# Fitting a minibinder to a VapC family toxin

A binder that covers aromatic rings and charged groups at once has to balance two demands. Burying the rings is favorable, but polar atoms shut away from water need new partners. This was the problem posed by the target, a VapC family toxin of a type II toxin-antitoxin system from an Alphaproteobacteria bacterium. All structures and binding effects described here are computed estimates that only experiments could confirm.

Target sequence: MKILFDSHALFWFLYGDRRFSKRARAVIEADETISVASAVSVWEFANKFRLGKWPEANHIANFFLETMAEQGMEVLPISAPHAQRAGLIEGAHRDPFDRMLAAQSQIEQMPLVTADPAFKAFGIRTIW

Starting binder, 70 residues: DEARRRARAFVELMRGANEFAEEVGGVDPAELGDLSNPRARALFEELIARLAERDPEKAELFAELLRFFQ

The two are predicted to dock like this:
């Protein structure tokens, strides 16, 4: 089973942050689970780091691909179908990063690992 | 290669810091990336100092990586 991380869940998981769900960690650590990180997450890390909104993202913003490789994470690129869906998707949705993750979750049929209940409005499966 | 080695080491540093913060208390995980916070800085420095006795090469790498955030 492949699962997709939202950006904050990915950050917390990578660095052992206690805000990450124990239940979600158990699902992720199952032998049959493949962890997937979206290219939209490095965009979010880099953008928010540059704007001073997420100073902790300095390293992951600059070394995303190296970090993903070392952690055995698959990286999902943004495709034109992903971008089209993200622009058109119905739901509570001011944040373009969240819209992209929801679109990718729908198209790729991957549950989204997220603590944010707002993702339920997109009609996707979530893990927490 | 060197970039991947450093990426791995950074993850180890941050996981160690989060574990140590939980053990000693007084530093919120959200504050660990703010080295202007003296408690966060002290926590990282103590973690590195403890490591230096067991693995001085890794301790030096962690110290170098911590300076990257400055």

The binder's first helix initially lay across two stretches of the target, one from Leu14 to Arg18 and the other from His59 to Gln71. Mutations always refer to the binder. Each trial was built on the best design so far, called the reference, and compared with it.

## Trial 1: Leu65Glu

Leu65Glu left the score essentially unchanged. The leucine, in the binder's fourth helix, had no steady target contact, and the glutamate only grazed target His59. Elsewhere, binder Ala7 gained contact with target Thr67, while binder Glu22 lost its salt bridge to target Arg18. The starting design remained the reference.

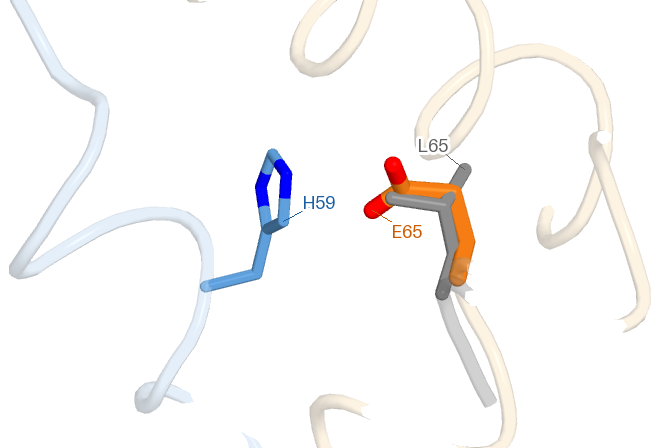
Leu65Glu beside target His59, with the old side chain in gray, the new one in orange and the target residue in blue. Here and below, any dashes link polar atoms that lie close in one sampled model; only those that persist from model to model count as bonds in the text.

## Trial 2: Gly33Tyr/Leu65Glu

Gly33Tyr/Leu65Glu was superior by the score and became the reference. Gly33, in the second helix, had scarcely reached target Glu56. Tyrosine packed against target Phe11 and Glu56 and hydrogen-bonded to Asp17, so its ring and polar tip plausibly suited this mixed surface. Glu65 now hydrogen-bonded to target His59, and binder Ala3, Arg6 and Ala7 gained packing on target Phe63 or Thr67. Because Leu65Glu alone had been neutral, the gain appeared to need the tyrosine, although the two may have cooperated.

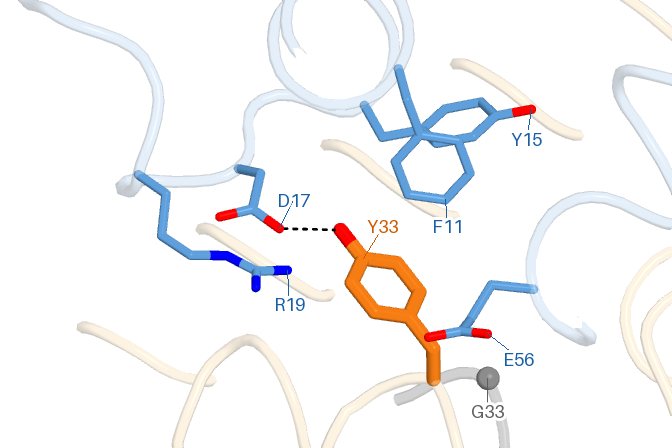
Gly33Tyr among target Phe11, Tyr15, Asp17, Arg19 and Glu56.

## Trial 3: Arg8Lys/Tyr33Asn

With Arg8Lys/Tyr33Asn, the design was expected to be a much weaker binder, and it was discarded. Lys8, in the first helix, still packed on target Glu70, and Asn33 kept the tyrosine's partners, including the hydrogen bond to target Asp17. Binder Pro29 lost contact with target Arg19, but the contacts hardly explained so large a drop. A small amide may bury less surface than a ring, though neither mutation was isolated.

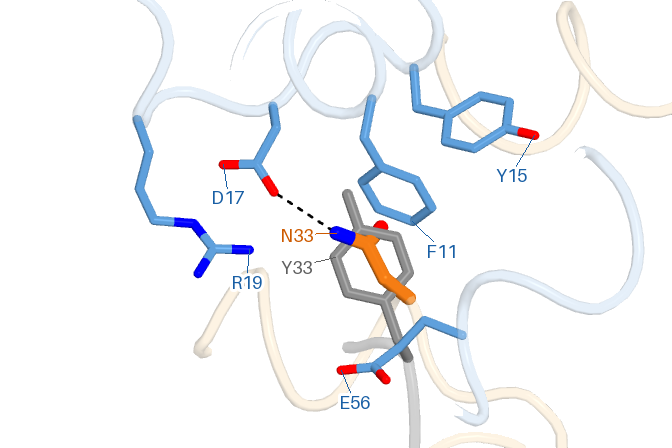
Tyr33Asn with target Phe11, Tyr15, Asp17, Arg19 and Glu56.

## Trial 4: Asn18Leu

Asn18Leu proved far inferior by the score. Asn18, in the first helix, had hydrogen-bonded to the backbone of target Tyr15 and packed on Gly16. Leucine packed on Tyr15 but could not form that bond, and binder Ala3, Arg6 and Ala7 lost their hold on target Phe63 and Thr67. Replacing a backbone's polar partner with hydrocarbon was the likely cost, and Asn18 stayed.

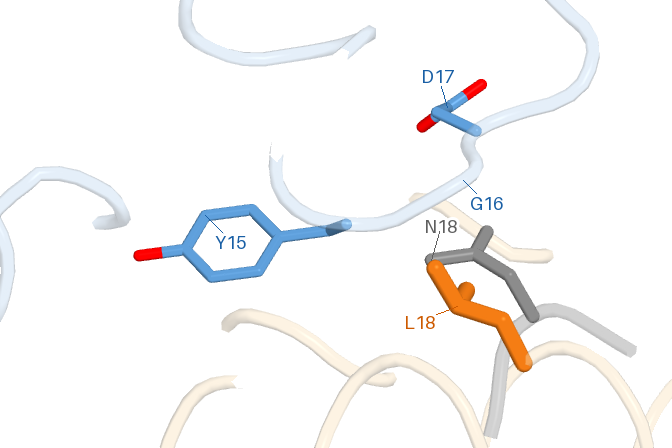
Asn18Leu next to target Tyr15, Gly16 and Asp17.

## Trial 5: Arg6Ile/Asn18Leu

Arg6Ile/Asn18Leu was also expected to bind much more weakly than the reference. Ile6, in the first helix, packed on target Phe63 as the arginine had, while Leu18 again lacked the backbone hydrogen bond. Binder Pro29 lost target Arg18 and Arg19, and binder Glu65 lost its bond to His59. The isoleucine failed to rescue Asn18Leu, and neither mutation was kept.

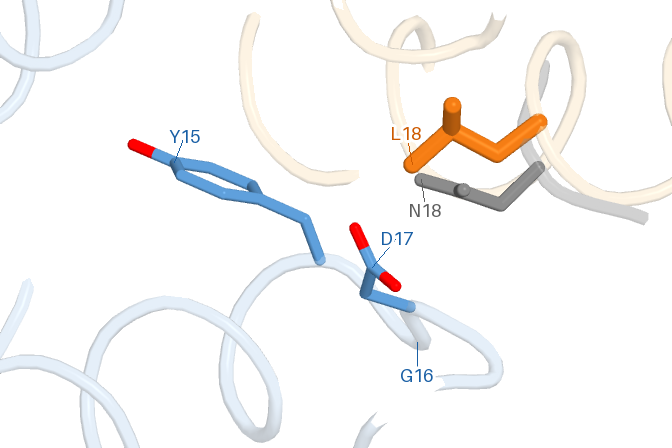
Asn18Leu in the double mutant, with target Tyr15, Gly16 and Asp17.

## Trial 6: Ala3Arg/Asn18Lys

The score ranked Ala3Arg/Asn18Lys inferior, so the reference stood. Near the binder's N-terminus, Arg3 kept alanine's packing on target Phe63 and Glu66, adding a salt bridge to Glu66 and a hydrogen bond to the Asn62 backbone. Lys18 lay against target Gly16 and Asp17 without bonding to the Tyr15 backbone. That loss may have outweighed the arginine's new interactions.

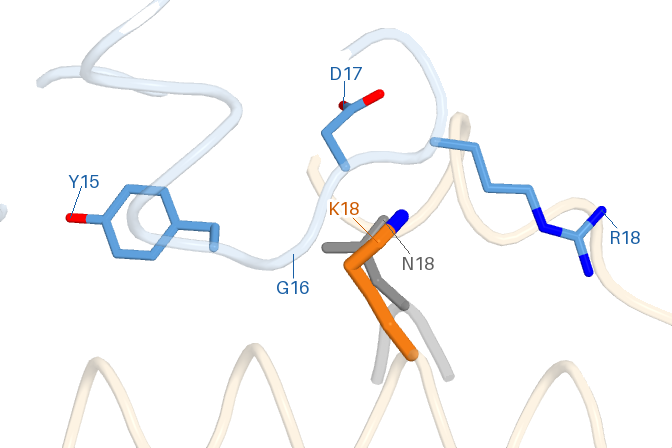
Asn18Lys near target Tyr15, Gly16, Asp17 and Arg18.

## Trial 7: Leu32Val

Leu32Val was expected to be a stronger binder and became the reference. Neither side chain at this second-helix position made steady target contact. However, Val27, in the preceding binder loop, gained a backbone hydrogen bond to target Arg18. The smaller residue may have let the loop settle differently, which would make the benefit indirect.

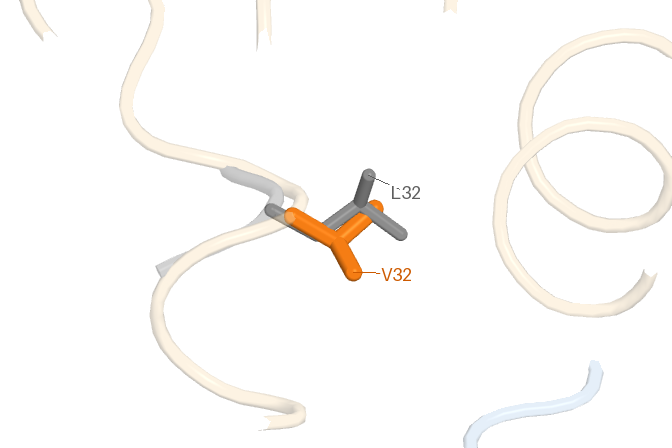
Leu32Val, with no target residue close enough to be drawn.

## Trial 8: Val27Ile/Glu64Arg

Val27Ile/Glu64Arg came out superior by the score, and both mutations were carried forward. Ile27 preserved the loop's backbone bond to target Arg18, while position 64, in the fourth helix, had no steady target contact before or after. The contacts did not explain the gain. Loop packing or the change in charge could have contributed.

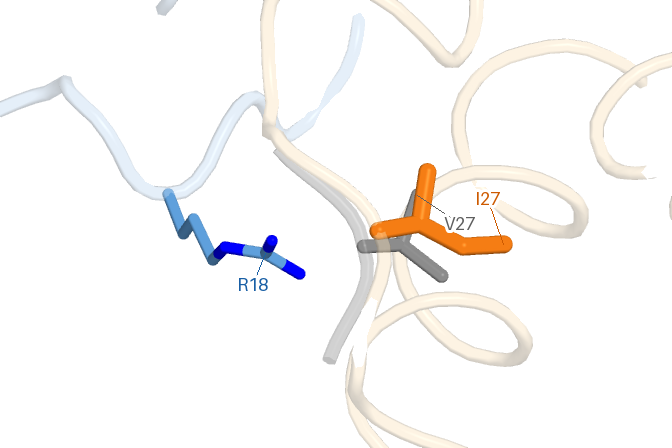
Val27Ile beside target Arg18.

## Trial 9: Ala21Gly

Ala21Gly gave what was expected to be a weaker binder, and it was dropped. The first-helix alanine had only brushed target Arg18, and glycine made no steady contact. Binder Asp34 gained a hydrogen bond to target Asn58, but binder Ala3, Arg6 and Ala7 lost packing on Phe63 and Thr67. Glycine favors helices less than alanine does, so it may have loosened this one.

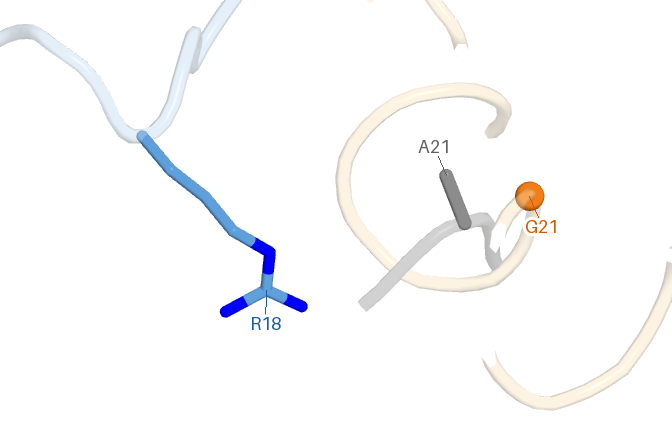
Ala21Gly near target Arg18.

## Trial 10: Ile27Val/Tyr33Gly

Restoring two starting residues through Ile27Val/Tyr33Gly made the design far inferior by the score. Val27 lost the backbone bond and only skimmed target Arg18. Gly33 gave up target Phe11 and Asp17 and hardly reached Glu56. Since valine had supported the loop bond in trial 7, removing the tyrosine was the likelier cause, though this was not tested alone. Ile27 and Tyr33 were retained.

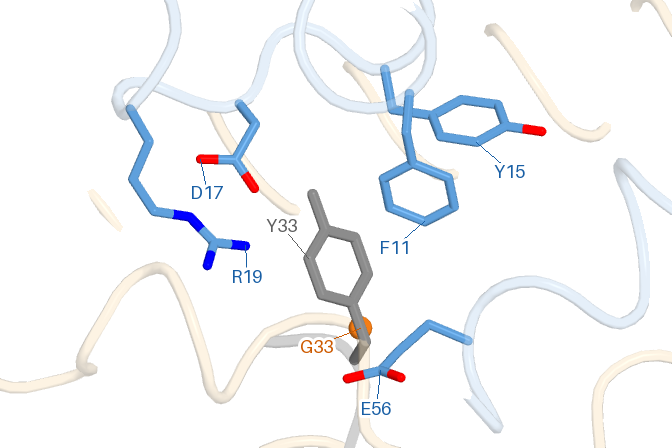
Tyr33Gly facing target Phe11, Tyr15, Asp17, Arg19 and Glu56.

## Trial 11: Phe10Thr/Val11Ile

Weaker binding was expected for Phe10Thr/Val11Ile, which was set aside. In the first helix, Phe10 had bridged target Tyr15 and His59. Threonine touched and hydrogen-bonded to His59 but no longer reached Tyr15. Ile11 extended valine's packing on Tyr15 to target Leu14 and Thr67. These additions may not have repaid the loss of an aromatic ring between two target rings.

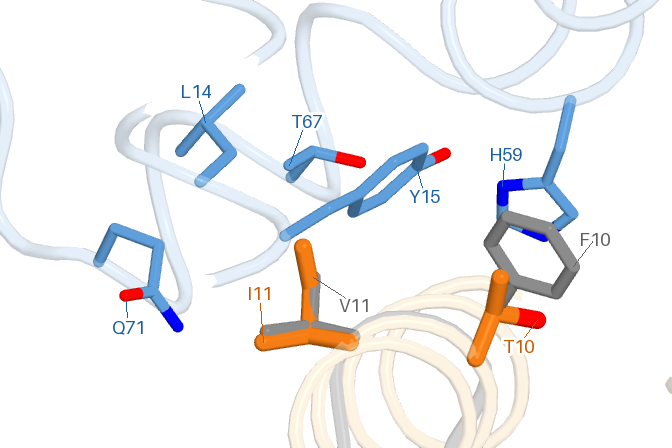
Phe10Thr and Val11Ile with target Leu14, Tyr15, His59, Thr67 and Gln71.

## Trial 12: Glu65Val

Glu65Val was inferior by the score, and the glutamate stayed. Valine lost the hydrogen bond to target His59 and made no steady contact, while binder Ala3, Arg6 and Ala7 lost packing on target Phe63 and Thr67. Given the neutral result in trial 1, glutamate seemed useful only in a setting that let it bond to the histidine. Valine's poorer fit to a helix may also have mattered.

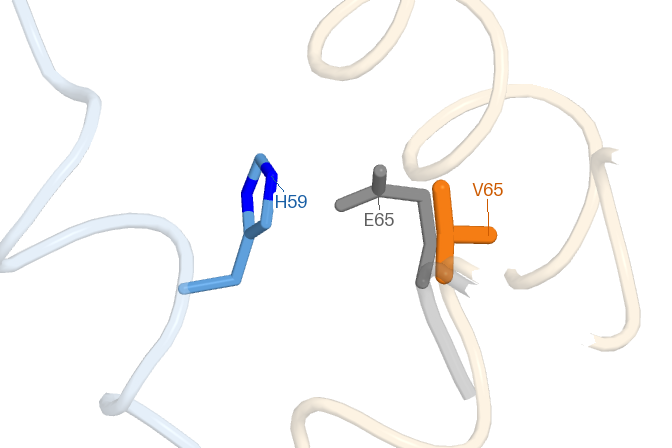
Glu65Val beside target His59.

## Trial 13: Ala21Ile/Phe68Leu

The Ala21Ile/Phe68Leu design was expected to be a weaker binder and was not kept. Phe68, in the fourth helix, had packed on target His59, Asn62 and Phe63 and made a backbone hydrogen bond to Asn58. Neither Leu68 nor Ile21 held any steady target contact. Binder Ala3, Arg6 and Ala7 also lost packing, despite new contacts elsewhere. The broad phenylalanine ring may have anchored this end of the interface, but Ile21 could share the blame.

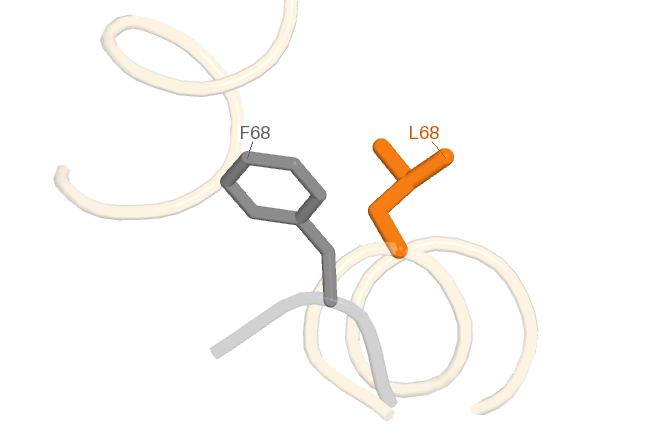
Phe68Leu, with the old binder laid onto the new pose and no target residue close enough to be drawn.

## Trial 14: Ala7Ile/Asn18Ser

Ala7Ile/Asn18Ser was far inferior by the score and was discarded. No reliable arrangement of the complex emerged, so new contacts could not be assigned. Ala7, in the first helix, had sat against target Glu66 and Thr67, where a branched side chain might crowd the interface. Serine might also be too short to replace asparagine's bond to the target Tyr15 backbone. Both explanations remained tentative.

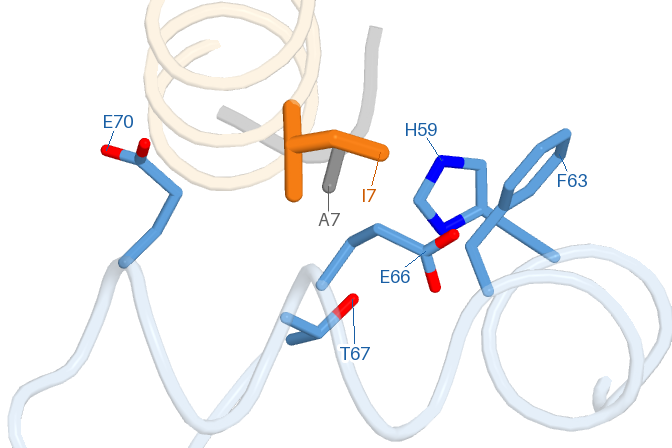
Ala7Ile with target His59, Phe63, Glu66, Thr67 and Glu70.

## Trial 15: Ala7Ser/Phe10Met

Ala7Ser/Phe10Met was expected to bind more weakly, leaving the reference in place. Ser7 kept contact with target Glu66 and formed hydrogen bonds to Thr67, including its backbone. Met10 packed on target His59 but, like threonine earlier, missed Tyr15. Binder Arg8 also lost target Glu70. The result again hinted that position 10 benefits from spanning both rings, although serine's own effect was unknown.

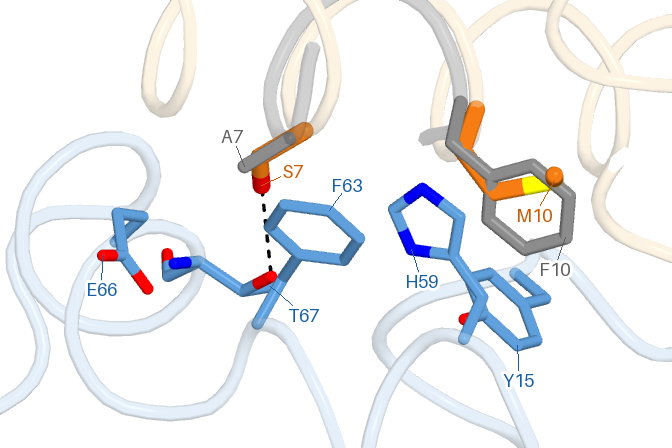
Ala7Ser and Phe10Met among target Tyr15, His59, Phe63, Glu66 and Thr67.

## Trial 16: Ala7Met/Phe68Thr

By the score, Ala7Met/Phe68Thr was far inferior, and it was abandoned. Met7 added target His59 and Glu70 to alanine's contacts, but binder Ala3 and Arg4 lost packing on Glu66, and Ala3 also left Phe63. Thr68 gave up phenylalanine's packing and backbone bond, only grazing target Asn58. Methionine may have wedged the helix away while threonine left its patch uncovered.

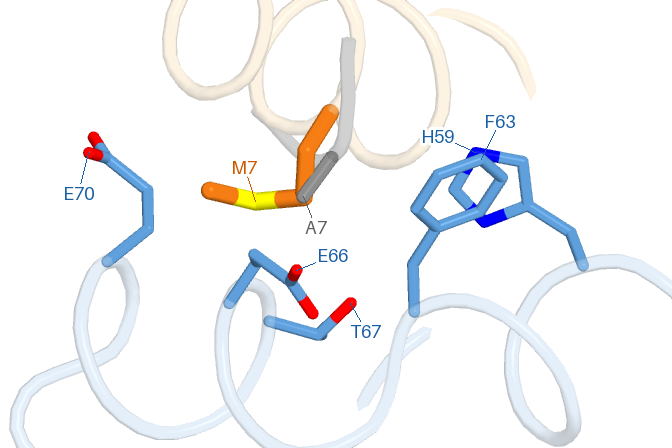
Ala7Met with target His59, Phe63, Glu66, Thr67 and Glu70.

## Trial 17: Arg15Lys/Tyr33His

A much weaker binder was expected from Arg15Lys/Tyr33His, and neither mutation was adopted. In the first helix, Arg15 had hydrogen-bonded to target Gln71 and the Leu14 backbone, whereas lysine kept only the packing on Tyr15. His33 packed on target Phe11, Tyr15 and Glu56 and bonded to the Glu56 backbone, but lost Asp17. The backbone bonds of binder Ile27 and Phe68 disappeared too. Similar charge or ring character was apparently not enough, though the two effects could not be separated.

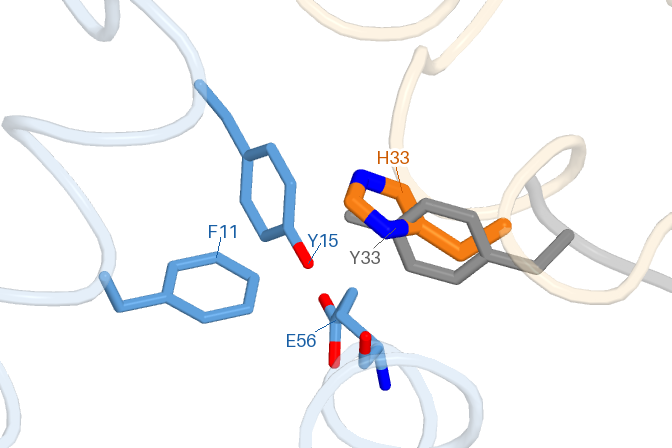
Tyr33His with target Phe11, Tyr15 and Glu56, the old binder laid onto the new pose.

## The final design

The best design was the one from trial 8, carrying Val27Ile, Leu32Val, Gly33Tyr, Glu64Arg and Leu65Glu. It was far superior to the start by the score, and its interface was predicted with confidence.

Final binder: DEARRRARAFVELMRGANEFAEEVGGIDPAEVYDLSNPRARALFEELIARLAERDPEKAELFARELRFFQ

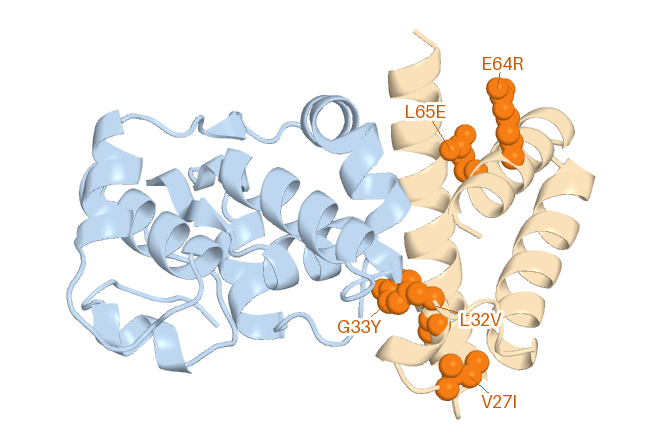
The whole final complex, with the target in pale blue, the binder in pale orange and the side chains that differ from the start as orange spheres.

## What this target wants from a binder

The predictions favor aromatic side chains at three binder positions: Phe10 across target Tyr15 and His59, Tyr33 against Phe11, Asp17 and Glu56, and Phe68 against His59, Asn62 and Phe63. Every design that replaced one of them ranked lower, although each also carried a second mutation.

They also favor well-placed polar partners. Binder Asn18 bonded to the target Tyr15 backbone, binder Arg15 to Gln71 and the Leu14 backbone, and binder Glu65 to His59. Single mutations supported Asn18 and Glu65 most directly. Binder Arg4 and Arg8 met target Glu70 with complementary charge, and the binder loop at Ile27 offered its backbone to target Arg18. Val32 helped without steady target contact, while Arg64 was favored only together with Ile27.

The predictions argue against hydrocarbon at binder position 18, valine at 65, glycine at 21 and, less certainly, bulk at 7. Extra contacts at one position often came with losses elsewhere, so a mutation is best judged across the whole interface.